A histidine on a strand of the target, a WYL domain-containing protein from Bacillales, is held by all three heavy-chain loops of the starting antibody Fv. Every structure and binding outcome here is computed from models of the complex, and none is measured.

Target: MKPYELHNMIIDDDFDGEEYVTADFTHENQIYSITFRKADLEIINTWIFQGDGTSLPANLPDYIIESIREDVKMSI

Starting design: VH: EVQLVESGGGLVQPGGSLRLSCAASGFKVKLTDMNWVRQAPGKGLEWVGQIELGAKDDTTHYAESVKGRFTISRDDSKNSLYLQMNSLKTEDTAVYYCARLEITWERMDYWGQGTTVTVSS VL: DIVMTQTPLSLSVTPGQPASISCKSSQSLDDGNGFILINWVLQKPGQSPQRLIYEVSNRSSGVPDRFSGSGSGTDFTLKISRVEAEDVGVYYCMQMGDPFTFGQGTKLEIK

HC and LC mark the binder's heavy- and light-chain residues, and unmarked residues belong to the target. Numbering is sequential along each chain. Each design is built on and compared with the baseline, the best design so far.

HC L31 shares a backbone hydrogen bond with M9 and nestles against M9, I11 and S75. What does HC L31→F do?

Predicted affinity decreases sharply, and the swap is dropped. The model finds no reliable pose, possibly because the ring is too bulky for the space leucine fills.

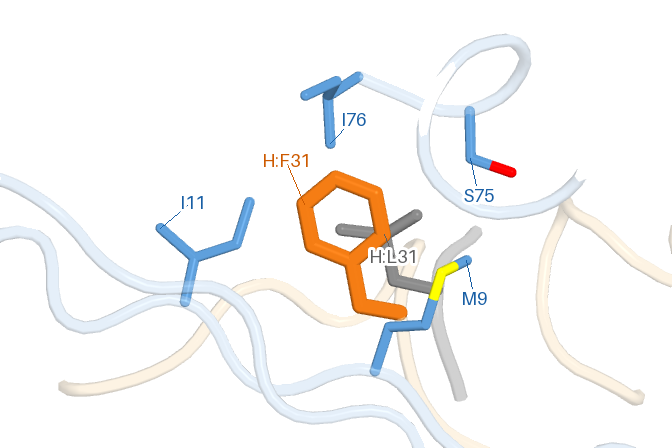
HC L31→F beside M9, I11 and S75, with the old side chain gray, the new one orange and target residues blue. In every panel, a dashed line is a polar contact in that particular model; the description keeps to bonds found in a majority of the models.

HC T32 rests against N8. How does HC T32→F fare?

This design is predicted to bind better and becomes the baseline. The phenylalanine keeps N8 and also reaches I10, while HC I103 loses contact with D24. Covering a nonpolar side chain on the strand probably accounts for the gain.

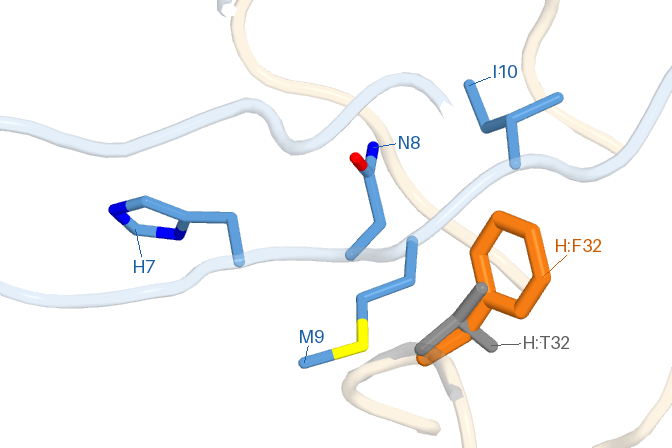
HC T32→F beside H7, N8, M9 and I10.

HC L53 lies along L6, H7, N8 and M9. What follows from HC L53→I?

The swap is predicted to impair binding severely, so leucine stays. With no dependable pose, contacts cannot show why. Isoleucine branches nearer the backbone, which may be awkward in this particular baseline.

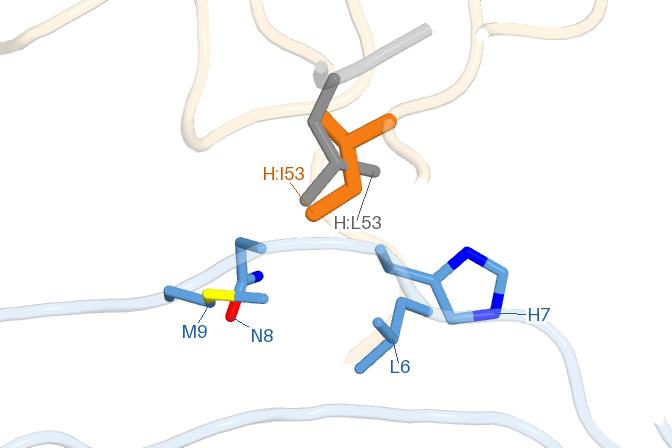
HC L53→I beside L6, H7, N8 and M9.

HC K30 donates a hydrogen bond to the backbone of S75. What happens with HC K30→N?

The design is predicted to bind far worse and is set aside. Asparagine only grazes S75, and the hydrogen bond is gone, probably because the shorter side chain cannot span the gap.

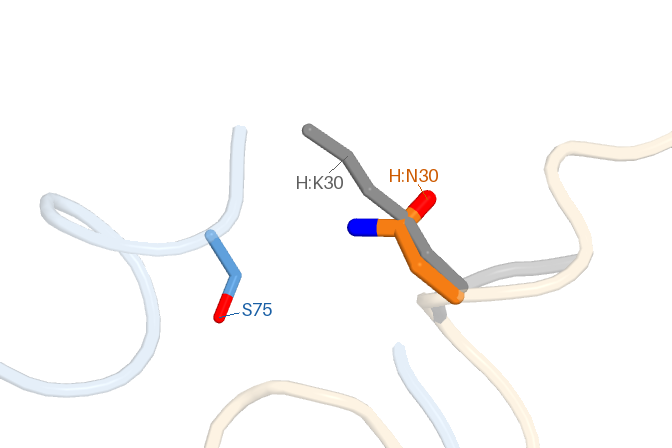
HC K30→N beside S75.

HC A55 makes only faint contact with K2, L6, M9 and S75. What is the effect of HC A55→M?

Predicted affinity decreases steeply, and alanine is kept. No trustworthy pose emerges. One possibility is that the gap around the alanine is too small for methionine.

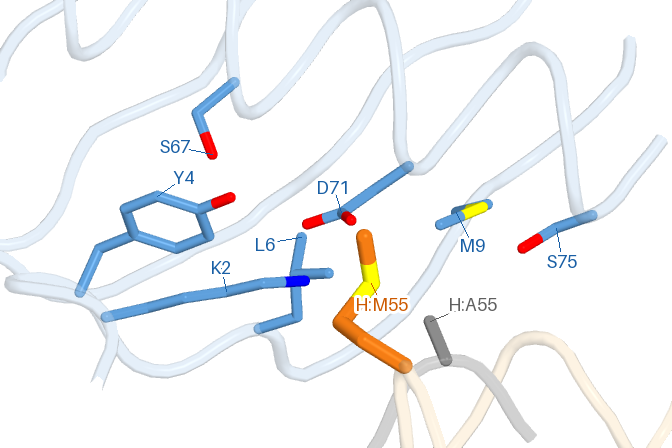
HC A55→M, with the variant laid onto the earlier design's pose, near K2, L6, M9 and S75.

HC W105 leans on F49, G53 and T54, and LC F35 on I31. What comes of pairing HC W105→G with LC F35→I?

The pair is predicted to impair binding, and the baseline stands. LC I35 still meets I31, and LC N58 gains D52, but the glycine makes no lasting contact and HC T104 loses F49. Uncovering the F49 ring is a plausible cost, though neither swap is tested alone.

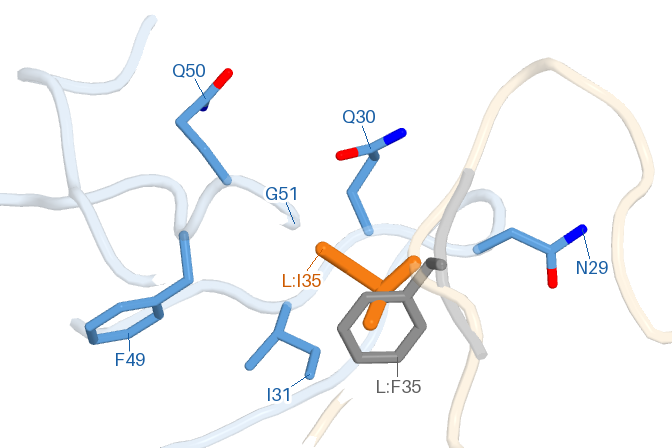
LC F35→I near Q30, I31, F49 and Q50.

HC F32 covers N8 and I10. How does HC F32→L compare?

It is predicted to bind far worse, so phenylalanine remains. Leucine touches the same residues, yet HC D33 loses its backbone hydrogen bond and packing with H7, and HC W105 loses T54. The broad ring may help seat the neighboring backbone against the strand.

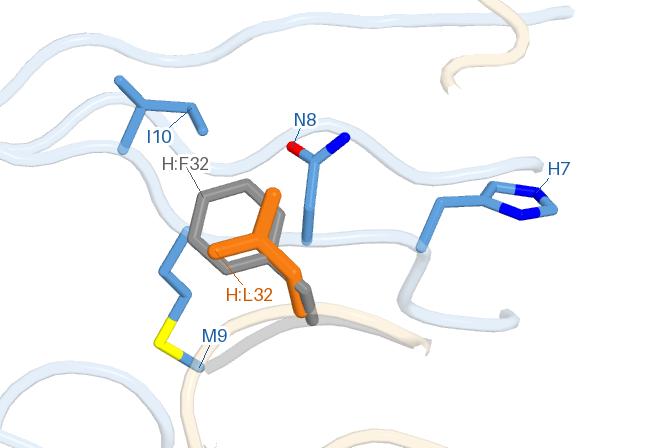
HC F32→L beside H7, N8, M9 and I10.

HC D33 sits against H7 and bonds to it backbone to backbone, while LC N33 skims E28, N29 and Q30. What do HC D33→S and LC N33→Y do together?

Predicted affinity decreases greatly, and neither is kept. The tyrosine settles against N29, but the serine hardly reaches H7. HC K56 also loses a hydrogen bond to the L6 backbone, and HC I103 loses I31. A looser hold on the strand may be responsible, and either swap could cause it.

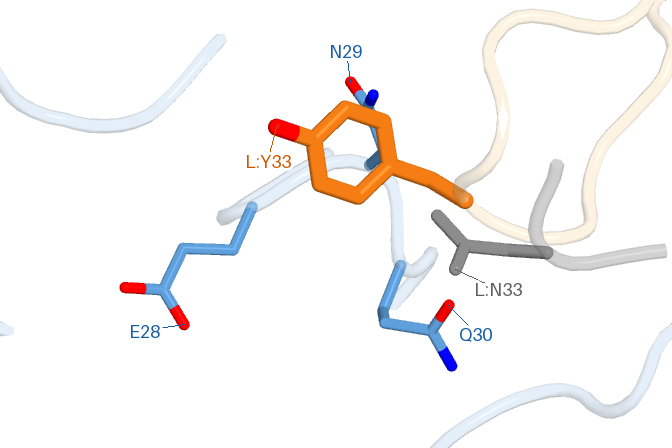
LC N33→Y beside E28, N29 and Q30.

HC L31 fills the space by M9, I11 and S75, and LC F35 touches I31. What if HC L31→Y and LC F35→Y are combined?

The design is predicted to bind much worse and is discarded. The model cannot place it with confidence. The result echoes phenylalanine at HC 31, suggesting that rings fit poorly there, although the LC swap may contribute.

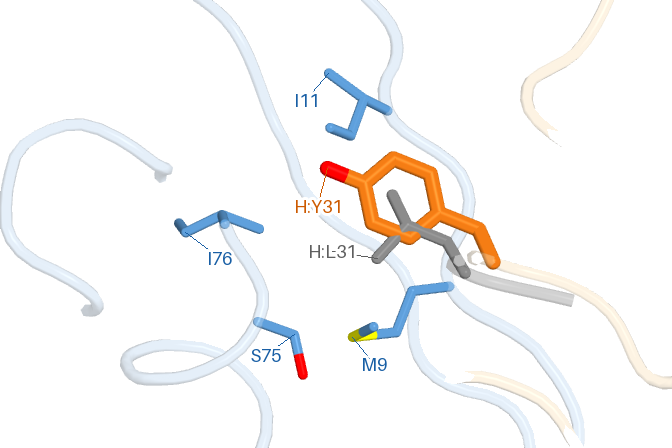
HC L31→Y beside M9, I11, S75 and I76.

HC L53 spans L6 through M9, and LC E55 contacts G51. How do HC L53→F and LC E55→D turn out?

They are predicted to impair binding heavily, leaving the baseline unchanged. Both new residues keep their partners, but HC L31 loses I11 and S75, and HC K56 loses its salt bridge with E5. The larger ring may displace its neighbors, though the effects of the two swaps cannot be separated.

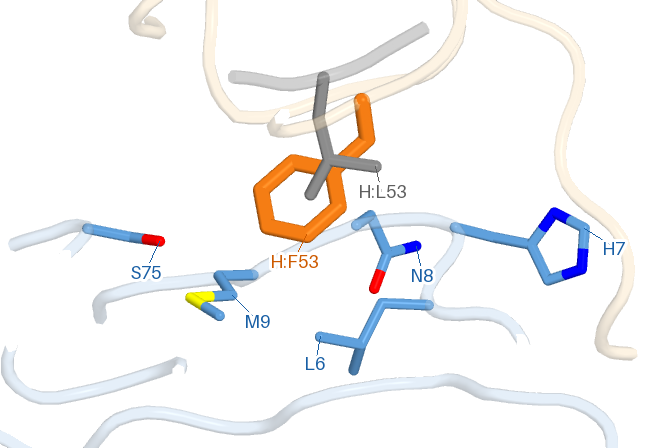
HC L53→F near L6, H7, N8, M9 and S75.

HC D33 pairs with the H7 backbone, while LC N58 only brushes G51, D52 and G53. Where do HC D33→L and LC N58→Y lead?

Predicted affinity decreases by a wide margin, and both are dropped. The binder adopts a different pose, with the leucine on W47 and S55 and the tyrosine lacking a steady partner. Both designs that replace HC D33 lose its backbone bond to H7, hinting that aspartate supports this pairing, but each carries a second swap.

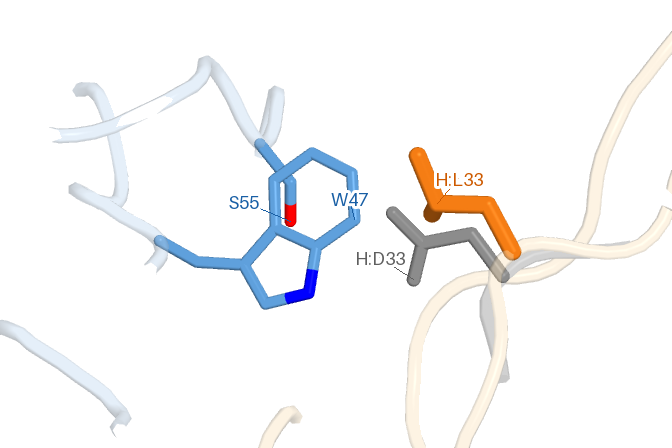
HC D33→L near W47 and S55, with the old binder laid onto the new pose.

HC E52 lies near E5, which is also negative, and HC T104 touches F49. What results from HC E52→K with HC T104→V?

The pair is predicted to improve binding, and both swaps enter the baseline. HC K52 lies against E5 and forms a salt bridge with it, while HC V104 keeps F49 and adds D24. HC K56 lets go of L6, and HC E106 of F49. Turning repulsion into attraction probably helps, as may a methyl in place of a hydroxyl beside an aromatic ring, but neither swap can be credited alone.

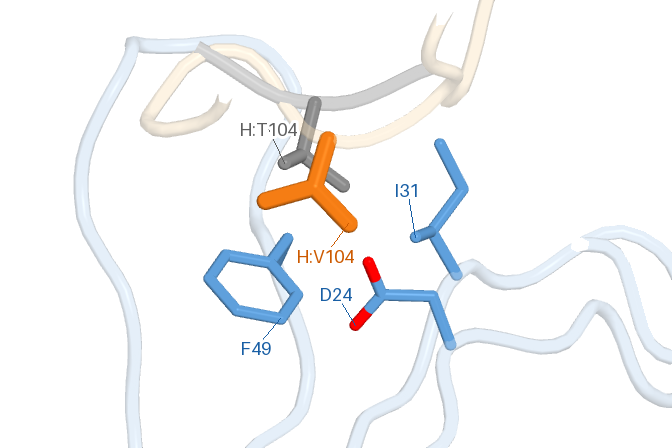
HC T104→V near D24, I31 and F49.

HC L53 still runs along L6 through M9. What does HC L53→I do on this baseline?

Predicted affinity is about the same, and leucine is retained. Isoleucine makes the same contacts. Since this swap was so costly earlier, its effect appears to depend on context, perhaps because the changes at HC 52 and HC 104 steady the complex.

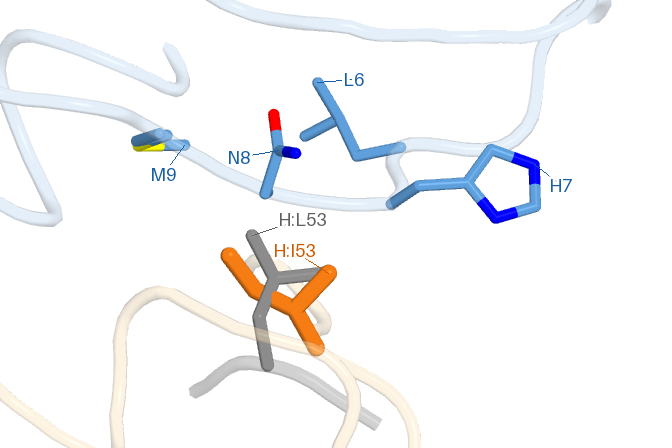
HC L53→I alongside L6, H7, N8 and M9.

HC K56 now only grazes Y4 and E5. What about HC K56→R?

The design is predicted to bind far worse, so lysine stays. The pose changes, and arginine finds no stable contact. The charge is conserved, and the faint original contacts do not explain so large a loss.

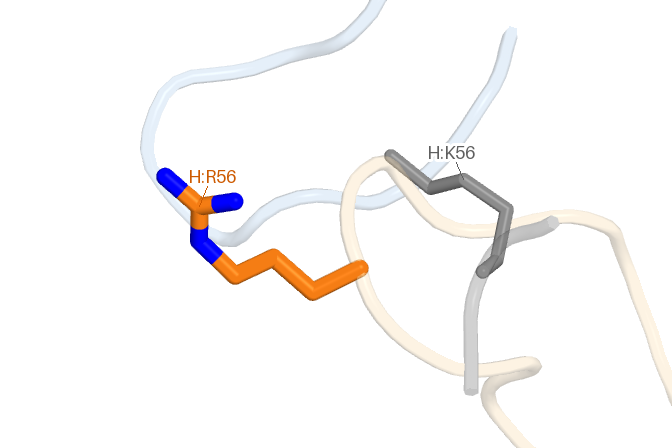
HC K56→R, with the old binder laid onto the new pose and no target residue close enough to draw.

HC L31 still bonds to the M9 backbone and touches M9, I11 and S75. How does HC L31→V fare?

Predicted affinity decreases, and the swap is not adopted. Valine keeps the bond and packing with M9 but misses I11 and S75, while HC R107 gains a hydrogen bond to S33. Together with the aromatic swaps, this suggests that the site needs leucine's reach without a ring's bulk.

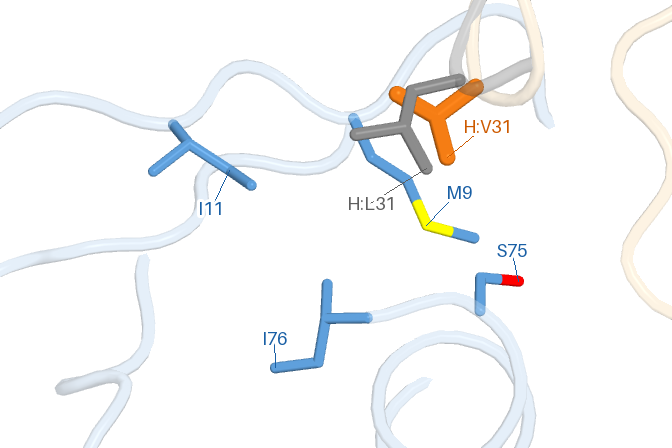
HC L31→V beside M9, I11, S75 and I76.

HC F32 lies over N8 and I10, and HC K56 lightly touches Y4 and E5. What happens when HC F32→L accompanies HC K56→F?

The swaps are predicted to impair binding greatly, and the baseline holds. Leucine keeps N8 and I10, and HC F56 meets E5. HC K52 gains a hydrogen bond to the L6 backbone, LC N33 gains N29, and LC F35 gains Q50. These contacts do not explain the loss. It agrees with the earlier result for leucine at HC 32, though HC F56 may share the blame.

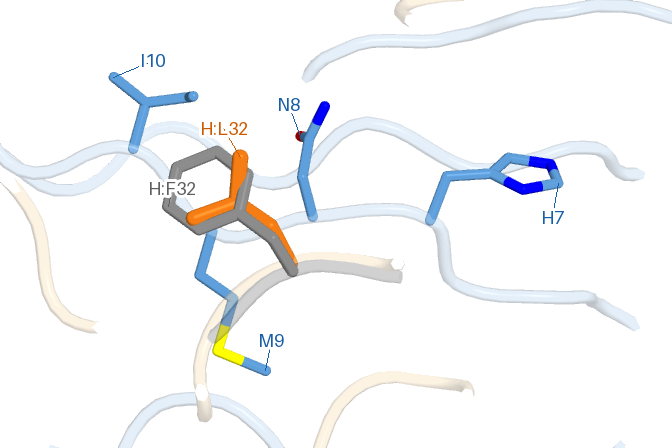
HC F32→L alongside H7, N8, M9 and I10.

The best design overall carries HC T32→F, HC E52→K and HC T104→V. It is predicted to bind far better than the start, and its interface is modeled with confidence.

Final design: VH: EVQLVESGGGLVQPGGSLRLSCAASGFKVKLFDMNWVRQAPGKGLEWVGQIKLGAKDDTTHYAESVKGRFTISRDDSKNSLYLQMNSLKTEDTAVYYCARLEIVWERMDYWGQGTTVTVSS VL: DIVMTQTPLSLSVTPGQPASISCKSSQSLDDGNGFILINWVLQKPGQSPQRLIYEVSNRSSGVPDRFSGSGSGTDFTLKISRVEAEDVGVYYCMQMGDPFTFGQGTKLEIK

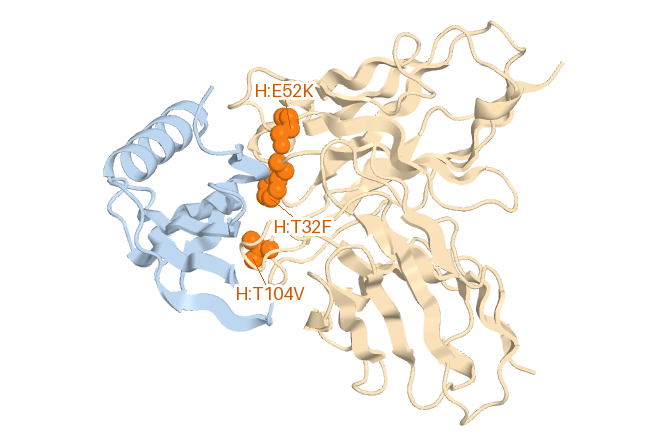
The whole final complex, with the target pale blue, the binder pale orange and the side chains that differ from the start as orange spheres.

The predictions favor a binder that grips the strand from E5 to I11, with backbone hydrogen bonds from HC 31 to M9 and from HC 33 to H7. They prefer leucine at HC 31, a phenylalanine ring at HC 32 over N8 and I10, and a long lysine at HC 30 to reach S75. Leucine is the safer choice at HC 53, where isoleucine is tolerated in only one setting. On the weaker evidence of paired swaps, they also favor aspartate at HC 33, a positive charge at HC 52 facing E5, valine at HC 104 against F49, and tryptophan at HC 105.

They disfavor rings or a shorter side chain at HC 31, leucine at HC 32, methionine at HC 55 and arginine at HC 56. Even a residue that scarcely touches this target can be costly to replace, and added contacts need not raise predicted affinity.